# Mutating a nanobody against thiamine-phosphate synthase

The target is thiamine-phosphate synthase from Pseudomonadota: MTNPLLTNLAPLPTAPFPPTEKRLGLYPVVDTLDWIEKLLGAGVTTIQLRIKDCQENEVEEIVQRAIELGKQFNARLFINDYWRLAVKHGAYGVHLGQEDLLTADLKAIHQAGLRLGVSTHDDEELARAVAVRPSYIALGHIFPTQTKEMPSAPQGLVELKAARGINSRLPNGCHWRNQHR

The starting nanobody, numbered sequentially along its chain, is: DVQLVESGGGLVQPGGSLRLSCAASGRTSNIPAMGWFRQAPGKEREFVVAIYWDGSTKDAVSLEGRFTISRDNAKNTVYLQINSLRPEDTAVYYCASLEIIGETSDYEFIALVYWGQGTLVTVSS

Here is the predicted structure of the unmutated complex.
Amino acid sequence: MTNPLLTNLAPLPTAPFPPTEKRLGLYPVVDTLDWIEKLLGAGVTTIQLRIKDCQENEVEEIVQRAIELGKQFNARLFINDYWRLAVKHGAYGVHLGQEDLLTADLKAIHQAGLRLGVSTHDDEELARAVAVRPSYIALGHIFPTQTKEMPSAPQGLVELKAARGINSRLPNGCHWRNQHR
Amino acid sequence: DVQLVESGGGLVQPGGSLRLSCAASGRTSNIPAMGWFRQAPGKEREFVVAIYWDGSTKDAVSLEGRFTISRDNAKNTVYLQINSLRPEDTAVYYCASLEIIGETSDYEFIALVYWGQGTLVTVSS
């Protein structure tokens, strides 16, 4: 009997991924070192670096420097998508979407001691993510906000969401230097 | 945090039925989903069935409706009814629960998964 939720995953580690030790609370997702520095300086120590549409060689220096900053501030800094770089440079953790979850070397990530976060957008993705035993799960549109019966985020996240407009997008393609300050 | 305690495992004959229970305690106000997974020796942990905050359920299609979840909302307890038991259903059955613990700036809720210690179901051939 084949479990269809697991048929496309790489081999799983035999133990769960490491815990994050504390509740995540506010969890900004940013695409520049400048924002990471600002947030760390303001005492926000749970951060995701998310740079899209770039090759590993185009972002390795930035990813390495982000990891170094995270270690300096004893922060929980997660690298989005670039799990090979996260393993290579010893990140606190990595965050993967479903596409990367299916192709990533999950045993290598686990053996390197990294935390793992997984995005999910429906009940099948959720069940798959739960079976991986990640450090945390991100629930996208699984529970529509219009129901109003879902638990709400802490008050500080409301203020961060209101400020997210200062969180600039990368231009088309990989234009890291347009976001660097 | 959330603590989960499973009960009801044991030895059963093929064709029999069994009802497992999972009681959640601790920080239970932010639990959007609970469910059951199982793990046979040498196998990966596999999804069996879940129940969501709105009462909707999802089961693994490969289990052909033999596994039914229900919930007692007043007690934060879910039950797994297993019918028409087969030797291949032999596994440790784990209760799992989500707890919302944060949110990203992109409007994704962040959840932890809590697991019980598991309860063994053995179906003798």

All structures and binding outcomes described here are computed, not measured.

## Round 1

The binder's first mutations are Y to N at position 52, E to F at 103 and A to V at 111. The variant is predicted to bind far worse than the starting design, which remains the template, the best design so far. No reliable pose emerges. In the template, Y52 rests against target D123, L126 and F143, while E103 and A111 hydrogen-bond to the target backbone, so any of the three could be responsible.

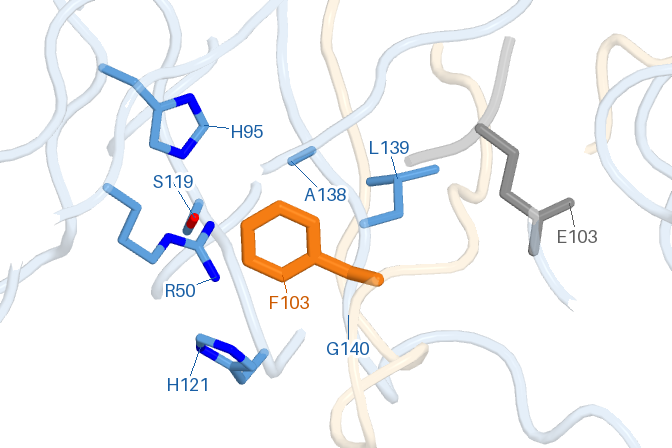
E to F at position 103, overlaid on the template pose, with the old side chain gray, the new one orange and target residues, including R50, H121 and L139, blue. Only one of the repeated predictions is pictured each time, with dashes for its possible hydrogen bonds; some don't hold up in repeat predictions, and the text doesn't count them.

## Round 2

Mutating W to D at position 53, E to R at 103 and Y to G at 107 leaves predicted binding about the same. Residue 53 moves from target F143 and E149 to P144 and T145. R103 loses the salt bridge to target K161 but retains its backbone hydrogen bonds, and G107 has no lasting contact. The original side chains seem dispensable, although the template stays.

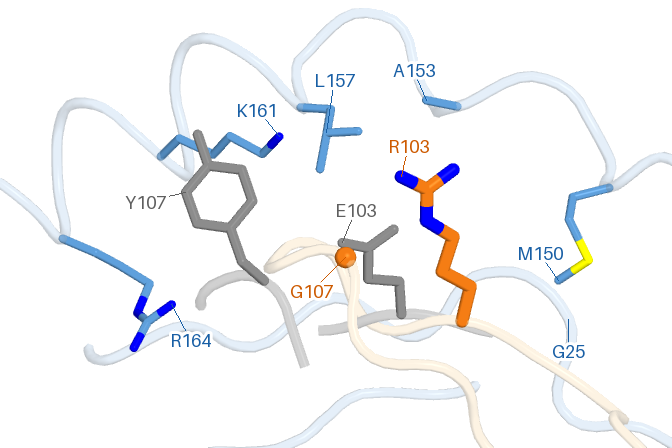
E to R at position 103 and Y to G at 107, with target G25, K161 and R164.

## Round 3

Y to L at position 52, D to E at 106 and L to K at 112 make little predicted difference and are not kept. L52 and K112 disengage from the target, while the longer E106 trades a salt bridge with target R50 for packing against R164. That bridge appears inessential.

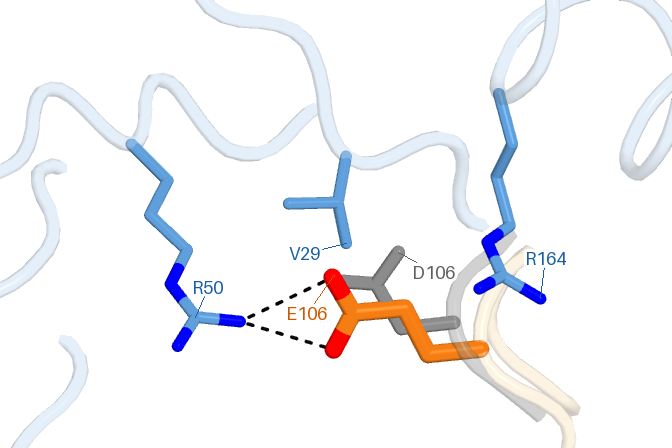
D to E at position 106, with target V29, R50 and R164.

## Round 4

With P to V at position 32, E to Q at 103 and Y to S at 107, the binder is predicted to bind about as well as the template, which stands. V32 packs more fully against target F143 and M150, perhaps offsetting lost contacts at 107 and elsewhere. Q103 preserves the backbone bonds to target G25 and Y27, suggesting that charge matters little here.

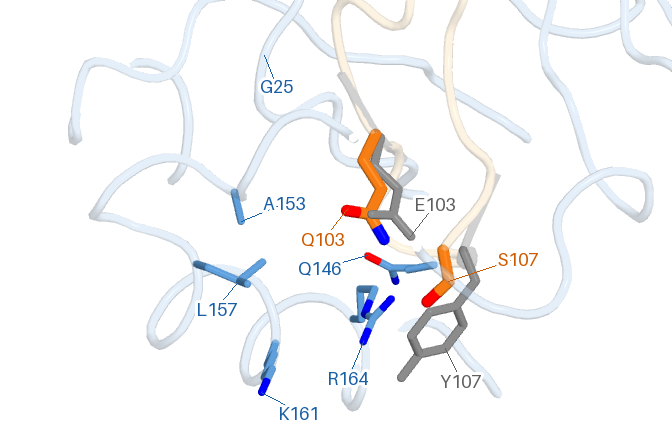
E to Q at position 103 and Y to S at 107, with target G25, L157 and K161.

## Round 5

S to H at position 29 and I to K at 100 are predicted to weaken binding greatly and are dropped. In the template, S29 grazes target P151, while I100 packs against it and hydrogen-bonds through its backbone to target R23. Lysine may be unwelcome near that arginine, but the variant's placement is too uncertain to tell.

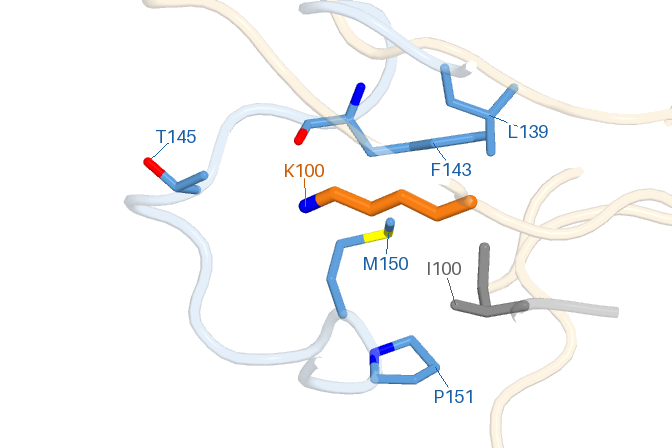
I to K at position 100, overlaid on the template pose, with target F143, M150 and P151.

## Round 6

I to V at position 101 and D to R at 106 are predicted to strengthen binding, and both enter the template. The smaller V101 replaces packing on target L24 with a backbone hydrogen bond, possibly because the chains can approach more closely. R106 gives up the salt bridge and lies against target V29 and R50. Its long side chain may pack well enough to outweigh the like charges, though neither mutation is tested alone.

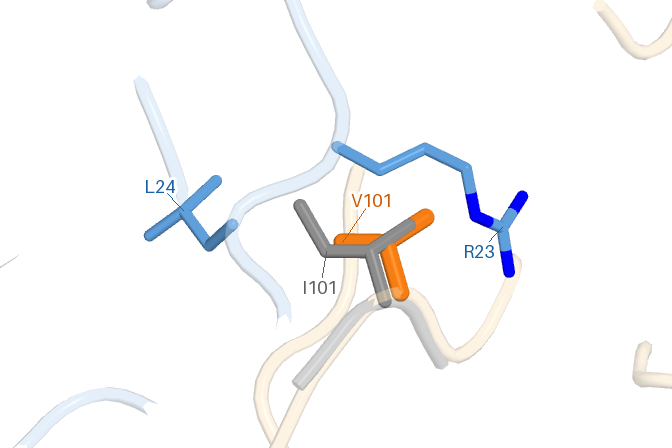
I to V at position 101, with target R23 and L24.

## Round 7

W to D at position 53, E to R at 103 and T to N at 104 leave predicted binding essentially unchanged, so the template holds. D53 keeps target Q146 but loses F143 and M150. R103 maintains the backbone pairing, and N104 sits against target Y27 and V29 as threonine does, suggesting that either small polar residue fits.

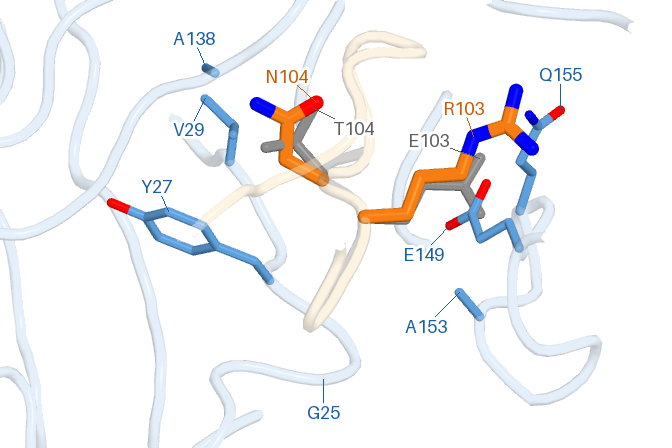
E to R at position 103 and T to N at 104, with target G25, Y27 and V29.

## Round 8

A variant carrying E to D at position 99, V to Y at 101 and F to M at 109 is predicted to bind far worse and is set aside. D99 still forms a salt bridge with target R23, and M109 still holds target L139. The bulky Y101 loses the backbone bond to target L24 but packs against it. These modest contact changes do not explain so large a decline.

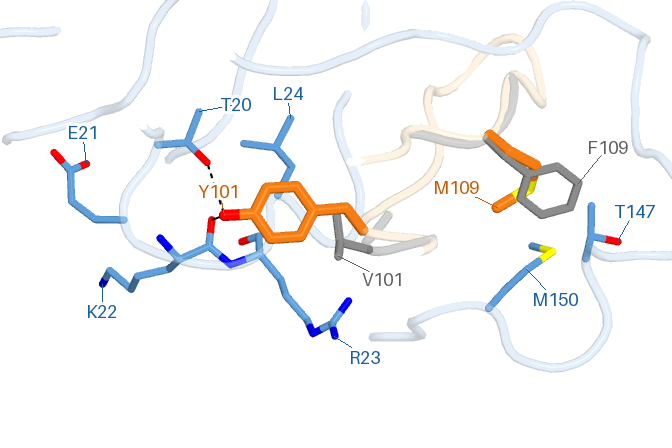
V to Y at position 101 and F to M at 109, with target R23, L24 and M150.

## Round 9

A variant carrying W to D at position 53, F to L at 109 and L to N at 112 is predicted to bind better and becomes the template. L109 keeps its backbone bond and packing with target L139 and adds P144, a nonpolar partner suited to leucine. D53 and N112 only brush the target, and V101 loses its bond to target L24. Leucine is a plausible contributor, but its effect is not isolated.

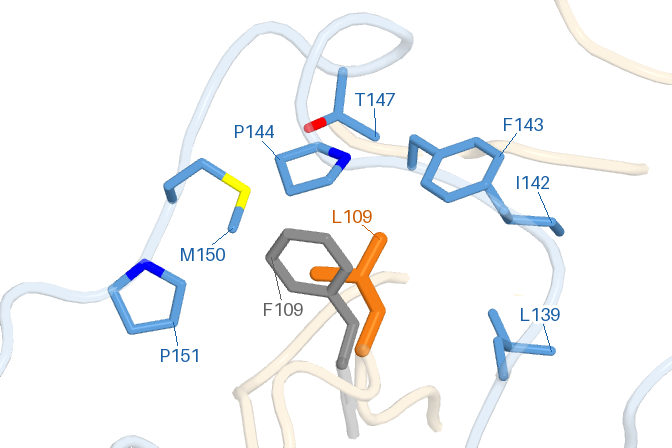
F to L at position 109, with target L139, F143 and P144.

## Round 10

V to I at position 101 and R to Q at 106 are predicted to weaken binding sharply, leaving the template in place. I101 regains the backbone bond to target L24, so that bond alone seems a poor explanation for round 6. Q106 touches target V29 but no longer R50. The result supports valine and arginine as a pair without separating them.

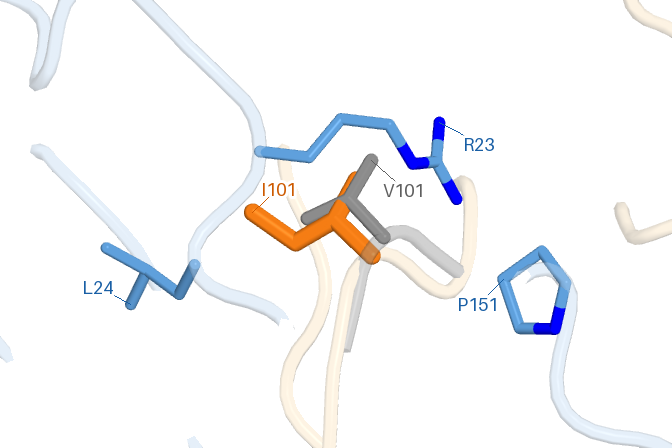
V to I at position 101, with target R23, L24 and P151.

## Round 11

After P to V at position 32, Y to R at 52 and R to D at 106, the binder is predicted to bind worse, and the mutations are discarded. V32 reaches target F143, R52 forms a salt bridge with target D123, and D106 bridges to target R50 and R164. However, packing on target N3, I137 and A138 disappears elsewhere, and the added charge pairs apparently do not compensate.

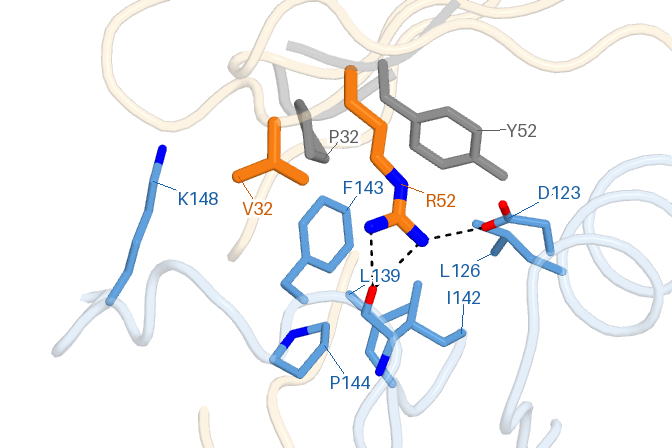
Y to R at position 52 and P to V at 32, with target D123, I142 and F143.

## Round 12

Y to R at position 52, E to R at 103 and Y to G at 107 have little effect on predicted binding, and the template is retained. R52 again pairs with target D123, R103 keeps its backbone bonds, and G107 releases target K161. Since R52 is tolerated here, the previous decline more likely involves position 106 or 32.

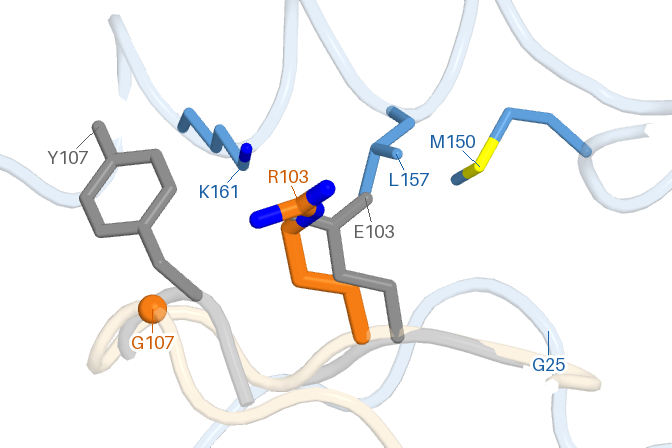
E to R at position 103 and Y to G at 107, with target G25, L157 and K161.

## Round 13

L to Y at position 98 and V to M at 113 are predicted to weaken binding substantially and are rejected. The original aliphatic pair covers target L126, V130, I137 and L139, of which the new pair retains only I137. The pose moves and several framework contacts are lost, suggesting that this hydrophobic patch cannot accommodate one or both larger side chains.

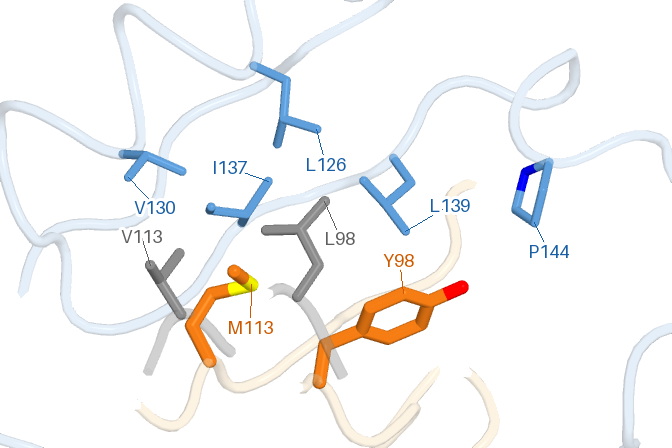
L to Y at position 98 and V to M at 113, with target L126, V130, I137 and L139.

## Round 14

With R to G at position 27, Y to D at 107 and Y to K at 114, the design is predicted to bind much worse, so the template stays. G27 and K114 leave target R23, D107 leaves target K161, and the binder repositions. Glycine and serine are tolerated at 107, so the new negative charge or the other mutations are likelier causes than the loss of that ring.

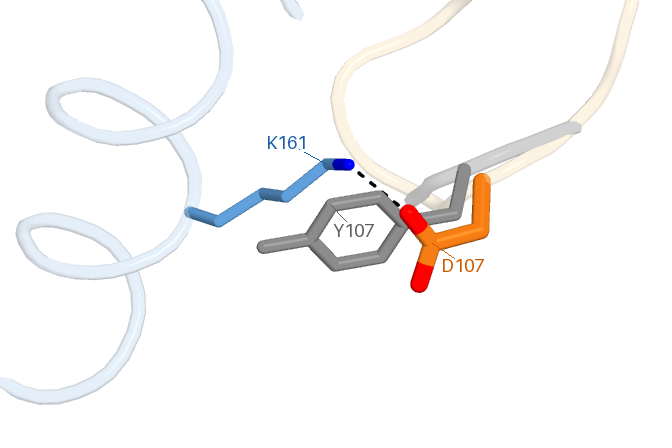
Y to D at position 107, with target K161.

## Round 15

Y to D at position 52 and R to Y at 106 are predicted to weaken binding and are not adopted. D52 loses tyrosine's hydrogen bond to target D123, which may repel it, along with packing on target L126 and I142. Y106 keeps target V29 but exchanges R50 for R164. Either change could account for the result.

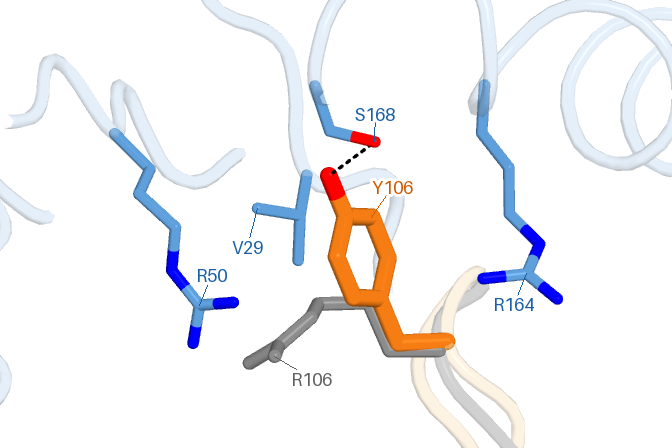
R to Y at position 106, with target V29, R50 and R164.

## Round 16

Mutating S to N at position 105 and I to D at 110 gives a design predicted to bind far worse, and the template stands. N105 loses a backbone bond to target Y27, and the pose changes. I110 nestles among target L24, Y27, Y136 and A138, whereas D110 reaches only L24 and Y136. A carboxylate is probably costly in such nonpolar surroundings.

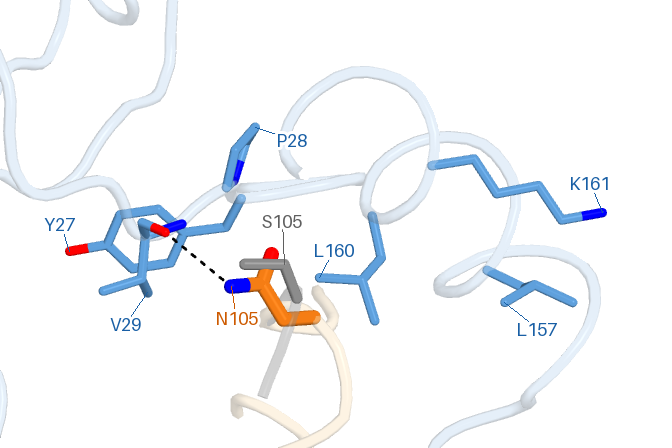
S to N at position 105, with target Y27, P28 and V29.

## Round 17

Y to D at position 107 and I to F at 110 are predicted to weaken binding severely, and neither is kept. No dependable pose is available. Phenylalanine may be too large for the site isoleucine fills, but D107 also features in the decline of round 14 and could be responsible.

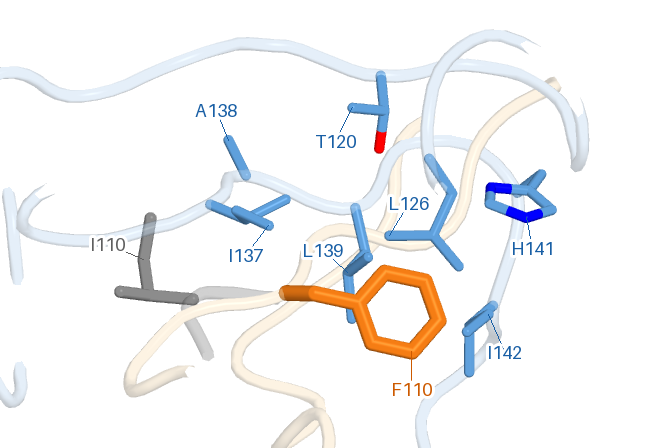
I to F at position 110, overlaid on the template pose, with target I137, A138 and L139.

## Round 18

R to S at position 27, Y to F at 52 and A to K at 96 yield a variant predicted to bind far worse. S27 hydrogen-bonds to target R23, but F52, lacking the hydroxyl, has no stable contact. K96 meets target V130 while binder V113 loses it, and framework contacts with target L12 and A127 vanish. Lysine may be intruding on the hydrophobic patch. The template is unchanged.

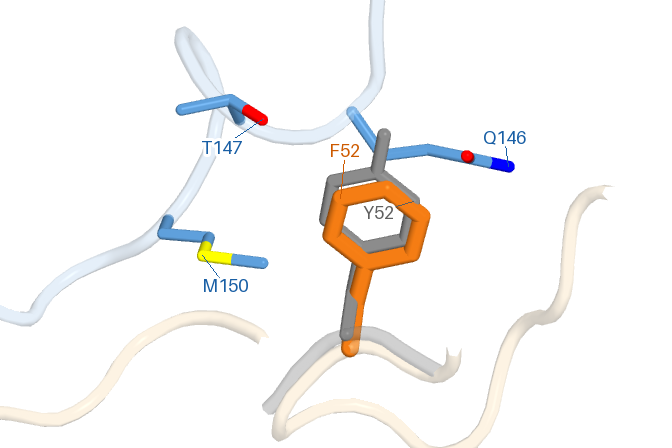
Y to F at position 52, with the template overlaid on the new pose, and target Q146, T147 and M150.

## What the target wants from a binder

The best design comes from round 9 and is predicted to bind far better than the start, with a confidently modelled interface. It carries D53, V101, R106, L109 and N112: DVQLVESGGGLVQPGGSLRLSCAASGRTSNIPAMGWFRQAPGKEREFVVAIYDDGSTKDAVSLEGRFTISRDNAKNTVYLQINSLRPEDTAVYYCASLEIVGETSRYELIANVYWGQGTLVTVSS

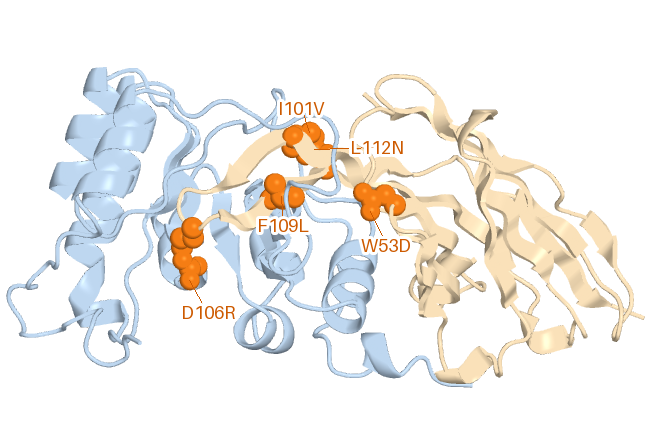
The final complex, with the target pale blue, the binder pale orange and side chains that differ from the start as orange spheres.

The predictions favor a binder whose third variable loop, CDR3, pairs with the target backbone: positions 101, 103 and 105 with target G25 and Y27, and positions 109 and 111 with target L139 and I137. Around these bonds they favor aliphatic side chains, with L98, L109, I110 and V113 covering nonpolar surfaces, supported by framework F37, F47 and W115. V101 and R106 are favored together, and every variant that replaces R106 fares worse. Binder E99 pairs with target R23, and position 52 accepts tyrosine or arginine facing target D123, although leucine is also tolerated without that contact.

There is latitude at binder positions 53 and 112, at 103 for glutamate, glutamine or arginine, and at 107 for small neutral residues. Because mutations always come in groups, the cautions are inferences: the predictions disfavor added bulk at 98, 101, 110 and 113, lysine at 96 or 100, aspartate at 107 or 110, and salt bridges gained at the expense of packing.